# Nanobody variants against archaeal ribosomal protein uS10

The target was the archaeal small ribosomal subunit protein uS10.

Target sequence: MGKARIKLIGRDPKELDEVSKQIVEIAKGTGVPISGPIPLPTKKLIVATRKTPCGDGSDTYEKWQMRIHKRLIEIGGDERTLRQIMRVKVPDTVKIEITIS

Starting nanobody, numbered sequentially rather than by an antibody scheme: DVQLVESGGGLVQPGGSLRLSCAASGFTSSLEEESWFRQAPGKEREFIGAINIRRLFMYYAVSEKGRFTISRDNSKNTLYLQMNSLRPEDTAVYYCAARKRLEFSMSEKDVDYWGQGTLVTVSS

The predicted pose of the binder on its target:
């Protein structure tokens, strides 16, 4: 097993940084090489939603902005380390995608 | 006991897209992880990727380089494989697999349940 690229995706940068720290500590504890965490470009989404229905017949829309934050960590490939990382408890708002090379 | 049934296979042109489904039934509360494998003619079965049942962790073999995406609809107990930019070498029988324990593994040896497979043919 060569390298693992771990991408963390979420709406709250503090949650991403907290999870990133746990992953880094696991990798350091098992002695594999590690690079990152590196912040990736934040994606901004603008969503128009219908604002309070007031019943006057005119459409009123509210704009709000969603930010998608990302972090990238690369570690040396090791099945034991990856098993420990997969057991990290993460908030439901954080998604983790791992690519093994 | 768990049953896995794949669907969505068929004939597709190179460069095309296809979405495979795997419906799980039976004692599915015992499952921790689901995965996709494929077996091309004359080849060993190879790992494509896996997803934790809660959809928090996904891992993939690099050879697919982002062309394949795994997802799961937990309300339907259905695993999906979205395949884009298909090539003739992607022609294979695609298998859904499940495990009762959460263990990182790209090996078929740790699989608890297999589906019957669905054939994908990529040809002009």
């Amino acid at each position: 097993m060569g390298k693992a690229r771990i991408k963390l995706i979420g709406r709250d940068p503090k949650e991403l940084d907290e999870v990133s720290k746990q992953i880094v500590e696991i990798a350091k504890g098992t002695g594999v090489p590690i690079s990152g965490p590196i912040p990736l470009p934040t994606k901004k989404l603008i969503v128009a939603t219908r604002k309070t229905p007031c019943g006057d017949g005119s459409d009123t829309y509210e704009k709000w902005q969603m930010r998608i934050h990302k972090r990238l960590i690369e570690i040396g490939g090791d099945e034991r380390t990856l098993r420990q990382i997969m057991r990290v408890k993460v908030p439901d708002t954080v998604k983790i995608e791992i690519t093994i090379s | 006991d768990v049953q896995l049934v794949e669907s969505g296979g068929g004939l597709v042109q190179p460069g095309g897209s296809l979405r495979l489904s795997c419906a799980a039934s039976g004692f599915t509360s015992s499952l921790e992880e689901e995965s996709w494998f494929r077996q091309a003619p004359g080849k060993e079965r190879e790992f494509i990727g896996a997803i934790n049942i809660r959809r928090l962790f996904m891992y993939y073999a690099v050879s697919e380089k982002g062309r394949f995406t795994i997802s799961r609809d937990n309300s339907k107990n259905t695993l999906y494989l979205q395949m884009n930019s298909l090539r003739p070498e992607d022609t294979a029988v695609y298998y859904c697999a499940a495990r009762k324990r959460l263990e990182f593994s790209m090996s078929e040896k740790d699989v608890d349940y297999w589906g019957q497979g669905t054939l994908v043919t990529v040809s002009s």

All structures and binding effects described here were computed, not measured.

Trial 1. With N52L in the binder, predicted affinity rose sharply. Asn52 in CDR2 had made no stable contact, whereas leucine packed against target Met86, probably a better match for that nonpolar side chain. Binder Arg55 also gained a hydrogen bond to the Met86 backbone, although binder Val62 and Phe104 lost contact with target Ile100 and Met1, respectively. This variant became the working design.

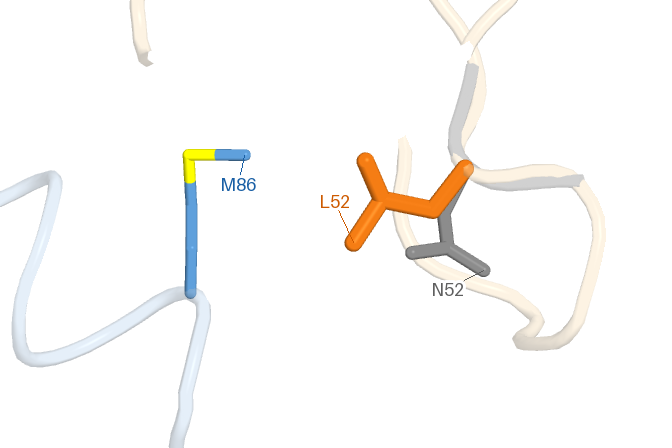
N52L beside target Met86, with the old side chain in gray, the new one in orange and the target in blue. Throughout, dashed lines are the polar contacts of just the one model drawn; the text counts only contacts that most of the models share.

Trial 2. For the R55W, L56V and F57Y variant, binding was expected to be far weaker than the working design's. In CDR2, Arg55 had hydrogen-bonded to the backbone of target Met86 and Val88, Leu56 had touched target Lys95, and Phe57 had covered target Ile85, Met86, Ile96 and Ile98. The variant could not be placed reliably, so its contacts offered no explanation.

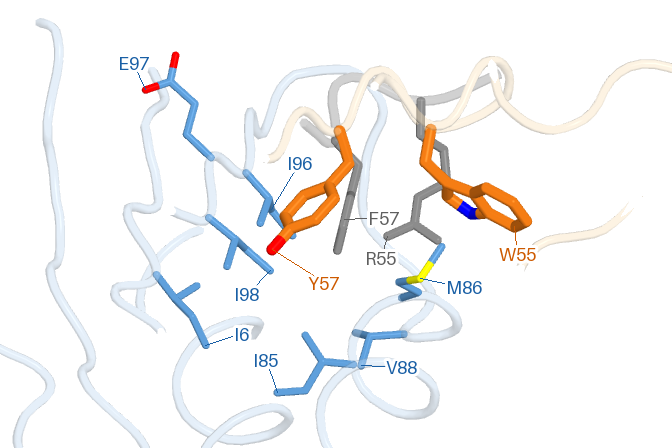
F57Y and R55W laid onto the earlier design's pose, near target Ile85, Met86, Val88 and Ile96.

Trial 3. The L56E, F57W and Y59L variant was predicted to bind much more weakly than the working design. It added a charge to CDR2 beside target Lys95 and resized the aromatic side chains that had rested on target Ile98. No dependable pose emerged, and no single substitution could be blamed.

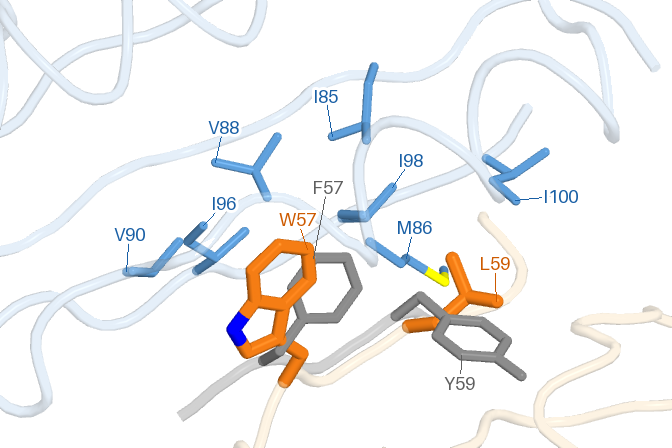
F57W and Y59L with target Ile85, Met86, Ile96 and Ile98.

Trial 4. When the binder carried F57I alone, its computed affinity fell. Isoleucine kept the contacts with target Met86 and Ile96 but did not reach Ile85 or Ile98. In this version of CDR2, covering less of the hydrophobic patch seemed to carry a cost, and Phe57 stayed.

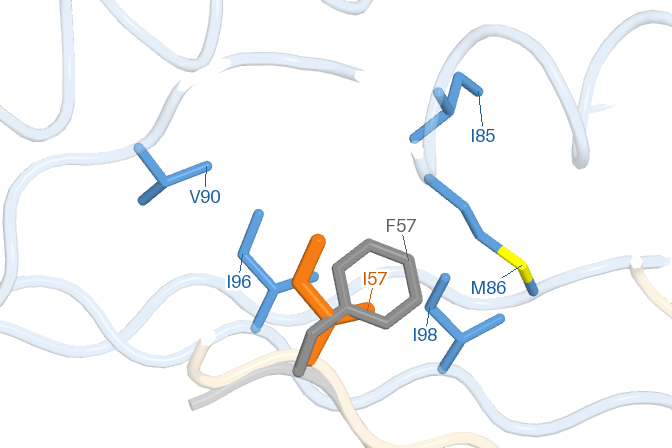
F57I facing target Ile85, Met86, Ile96 and Ile98.

Trial 5. For E33Q, R55K and L56P together, modelled binding was stronger than the working design's. Binder Lys55 preserved arginine's hydrogen bonds, and position 33 in CDR1 only grazed target Met86 before and after. Binder Pro56 kept the contact with target Lys95 and the backbone bond to Ile96, and also reached Asp92. Binder Phe104 gained contact with target Glu79. Proline may have stiffened CDR2 in a suitable shape, but its effect was not isolated. All three substitutions were carried forward.

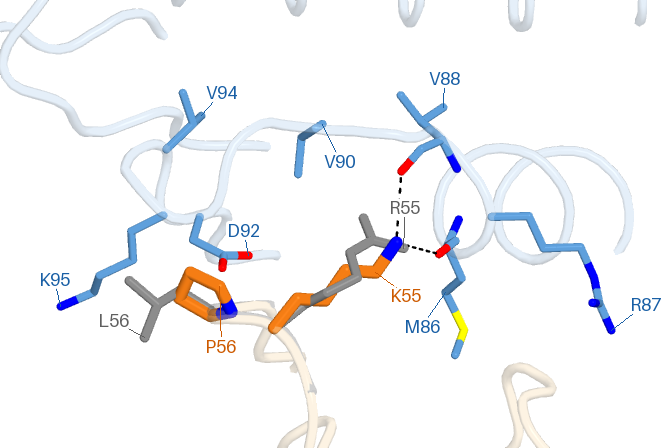
L56P and R55K near target Met86, Val88, Asp92 and Lys95.

Trial 6. The R54A, L102Q and F104Y variant was expected to bind more weakly than the working design. Position 54 in CDR2 only brushed target Asp92 with either side chain. In CDR3, Leu102 had made a backbone hydrogen bond to target Arg87, while glutamine merely skimmed Met86. Binder Tyr104 exchanged target Met1 for Arg83. The lost bond or the added polarity near a hydrophobic surface could have been responsible.

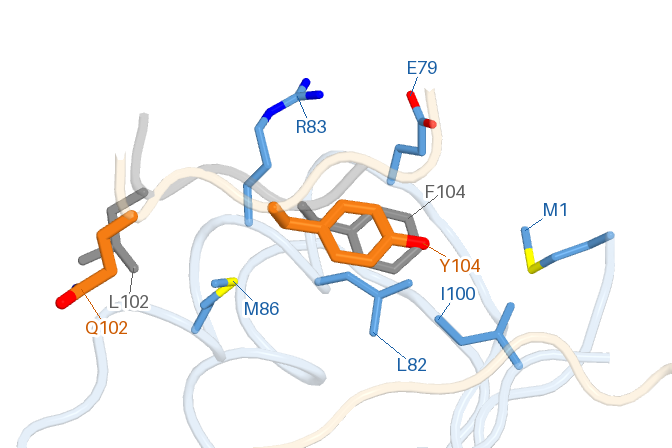
F104Y and L102Q with target Met1, Leu82, Arg83 and Met86.

Trial 7. With L52A, F57I and M58S, predicted affinity rose. Yet each of these CDR2 positions lost packing: Ala52 left target Met86, Ile57 left Ile85 and Ile98, and Ser58 left Lys95 and Glu97 while keeping its backbone bonds to Ile96 and Ile98. The gains came nearby. Binder Lys55 added a hydrogen bond to the backbone of target Arg87, as binder Leu102 lost its bond to that residue, and Pro56 moved from target Lys95 to Val90 and Val94. Smaller side chains may together have let the loop settle differently, which would explain why the preferences of trials 1 and 4 did not carry over. This variant became the working design.

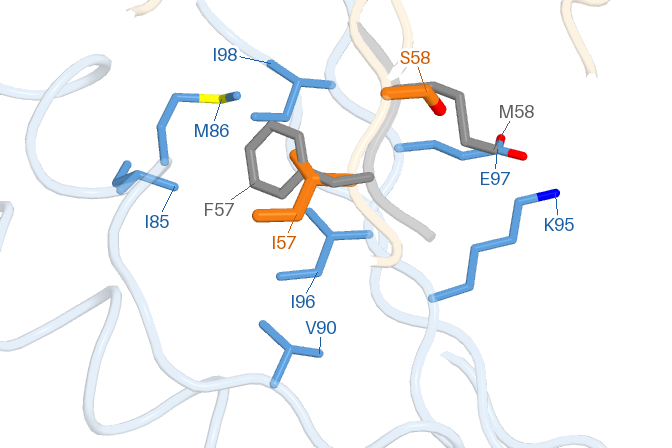
F57I and M58S alongside target Met86, Lys95, Ile96, Glu97 and Ile98.

Trial 8. For K55R, I57L and F104I, binding was computed to be far weaker than the working design's. Binder Arg55 bonded to the target backbone only at Met86, losing Arg87 and Val88, while Leu57 kept isoleucine's partners. In CDR3, Phe104 had spanned target Met1, Glu79, Leu82, Arg83 and Ile100, but isoleucine touched only Met86. Both losses plausibly contributed.

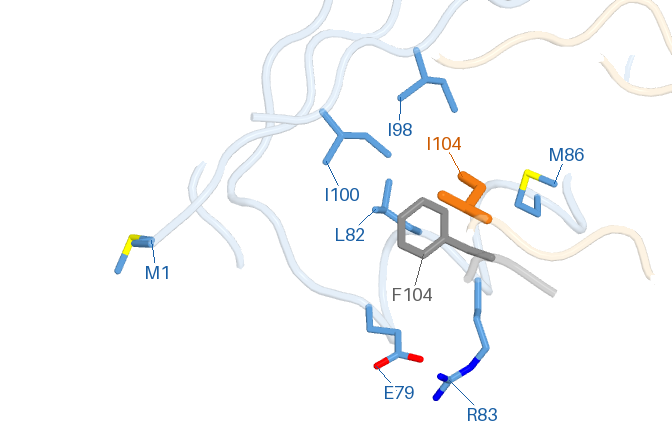
F104I among target Met1, Glu79, Leu82, Arg83, Met86 and Ile100.

Trial 9. The F104W variant was predicted to bind less tightly than the working design. Tryptophan retained target Leu82, Arg83 and Ile100 but traded Met1 and Glu79 for Met86 and Ile98. The larger ring still packed broadly, so its shape probably suited this site between helix and strand less well than phenylalanine's.

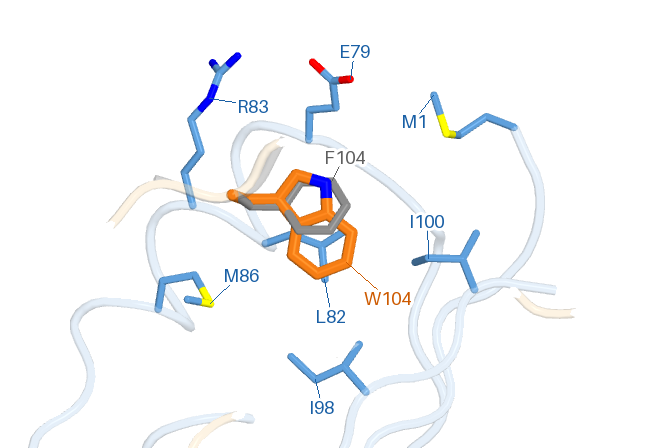
F104W with target Leu82, Arg83, Met86, Ile98 and Ile100.

Trial 10. When the binder carried P56F, S58I and M106F, its modelled affinity dropped. Binder Phe56 touched target Val94 and Lys95 instead of Val90 and Val94, while Ile58 and the CDR3 residue Phe106 found no new partners. Framework Val62 lost its packing against target Thr99 and its backbone bond to Ile100, suggesting that the added bulk loosened one end of the pairing with the target strand.

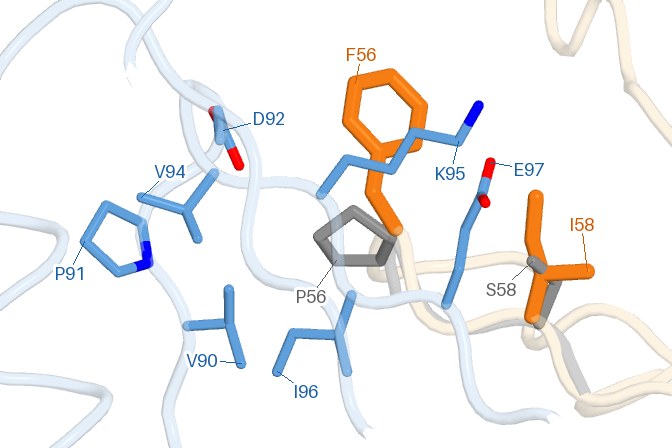
P56F and S58I near target Val90, Val94, Lys95 and Ile96.

Trial 11. For K55E, S58G and Y59G, expected binding was much weaker than the working design's. No trustworthy pose was obtained, leaving only general chemistry as a guide. A glutamate side chain could not donate the hydrogen bonds that binder Lys55 had made to the target backbone. The glycines removed the Tyr59 ring that had lain on target Met86 and Ile98, and may have made the binder's strand too flexible.

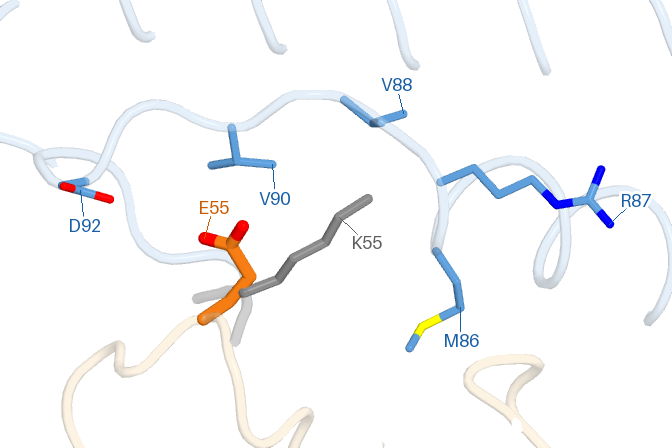
K55E laid onto the earlier design's pose, beside target Met86, Arg87 and Val88.

Trial 12. The K55R, S58T and F104I variant was predicted to bind far more weakly than the working design. Binder Thr58 preserved the backbone pairing, and Arg55 leaned on target Arg87 but hydrogen-bonded only to Val88. Binder Ile104 reached just Leu82 and Met86 on the target helix. As in trial 8, the changes at 55 and 104 were likely causes but could not be separated.

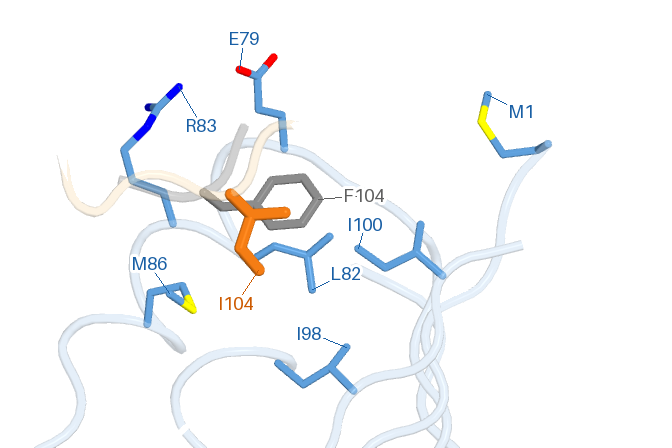
F104I with target Glu79, Leu82, Arg83 and Met86.

Trial 13. With P56A, L102F and F104H, computed affinity fell steeply. The substitutions removed the proline that had met target Val90 and Val94, enlarged the side chain beside target Met86, and put a smaller, more polar ring at binder position 104. The binding mode was too uncertain to show which mattered.

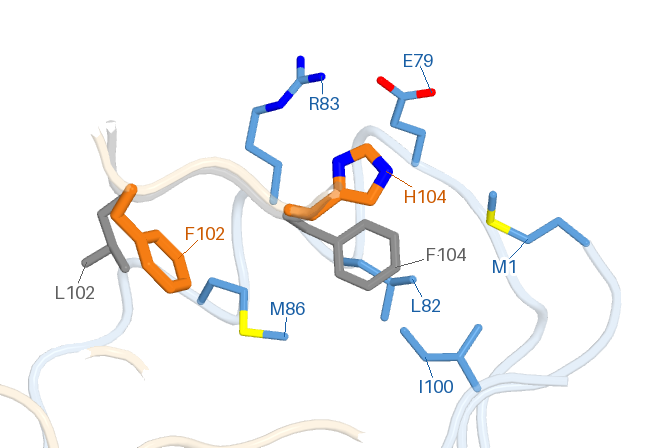
F104H and L102F near target Leu82, Arg83, Met86 and Ile100.

Trial 14. For F104L alone, predicted binding was far weaker than the working design's. Leucine packed against target Leu82, Met86 and Ile100 but lost Met1, Glu79 and Arg83, and binder Lys55 lost its bond to target Val88. Since this cost more than F104W, the site appeared to need a broad aromatic face as well as hydrophobicity.

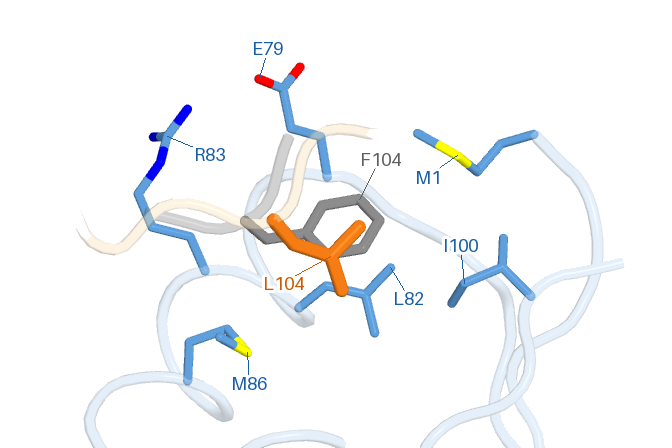
F104L among target Met1, Glu79, Leu82, Arg83 and Ile100.

Trial 15. The P56W, Y59L and F104W variant was expected to bind much less tightly than the working design. It had no reliable pose from which to read contacts. F104W had already been unfavorable alone, and replacing binder Pro56 and Tyr59 may have further disturbed packing on the target's loop and strand.

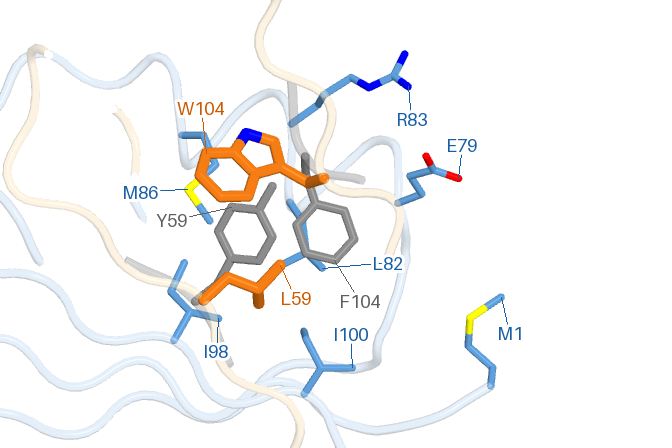
F104W and Y59L with target Leu82, Met86, Ile98 and Ile100.

Trial 16. When the binder carried I57F, Y59Q and F104Y, its predicted affinity dropped sharply. The pose shifted, with binder Phe57, Gln59 and Ala61 now making backbone bonds to the stretch of target Ile96 to Ile98 that had paired with positions 56, 58 and 60. Binder Tyr60 took over the packing on target Met86 and Ile98, and Lys55 lost its bonds to target Met86, Arg87 and Val88. Binder Tyr104 still packed broadly, so the slipped strand pairing seemed the likelier cause.

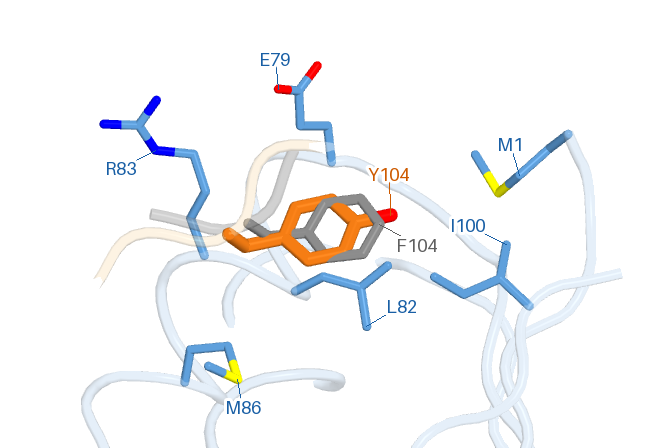
F104Y beside target Glu79, Leu82, Arg83, Met86 and Ile100.

The best design overall came from trial 7 and was predicted to bind far more strongly than the start, with a confidently modelled interface. Its net substitutions were E33Q, N52A, R55K, L56P, F57I and M58S.

Final sequence: DVQLVESGGGLVQPGGSLRLSCAASGFTSSLEQESWFRQAPGKEREFIGAIAIRKPISYYAVSEKGRFTISRDNSKNTLYLQMNSLRPEDTAVYYCAARKRLEFSMSEKDVDYWGQGTLVTVSS

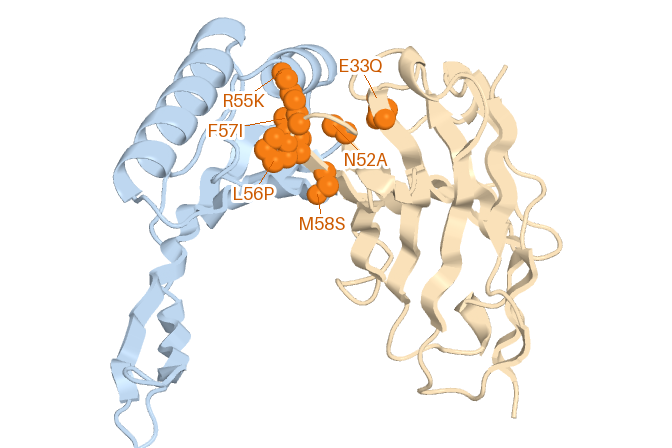
The final complex, with the target in pale blue, the binder in pale orange and side chains that differ from the start as orange spheres.

The predictions favored a binder whose backbone at positions 56, 58, 60 and 62 paired with target Ile96, Ile98 and Ile100, with serine sufficient at 58. Beside this strand they favored Lys55 bonding to the target backbone from Met86 to Val88, and Pro56 against target Val90 and Val94, although neither was tested alone. Binder Ile57, Tyr59 and Leu102 gave target Met86 hydrophobic cover, and Met106 met target Ile100. The preferred sizes at 52 and 57 appeared to depend on their neighbors. The clearest side-chain preference was phenylalanine at 104, where tryptophan fared worse and leucine much worse. The predictions also disfavored combinations that put bulky rings at 56, replaced Lys55 or removed the aromatic ring at 59.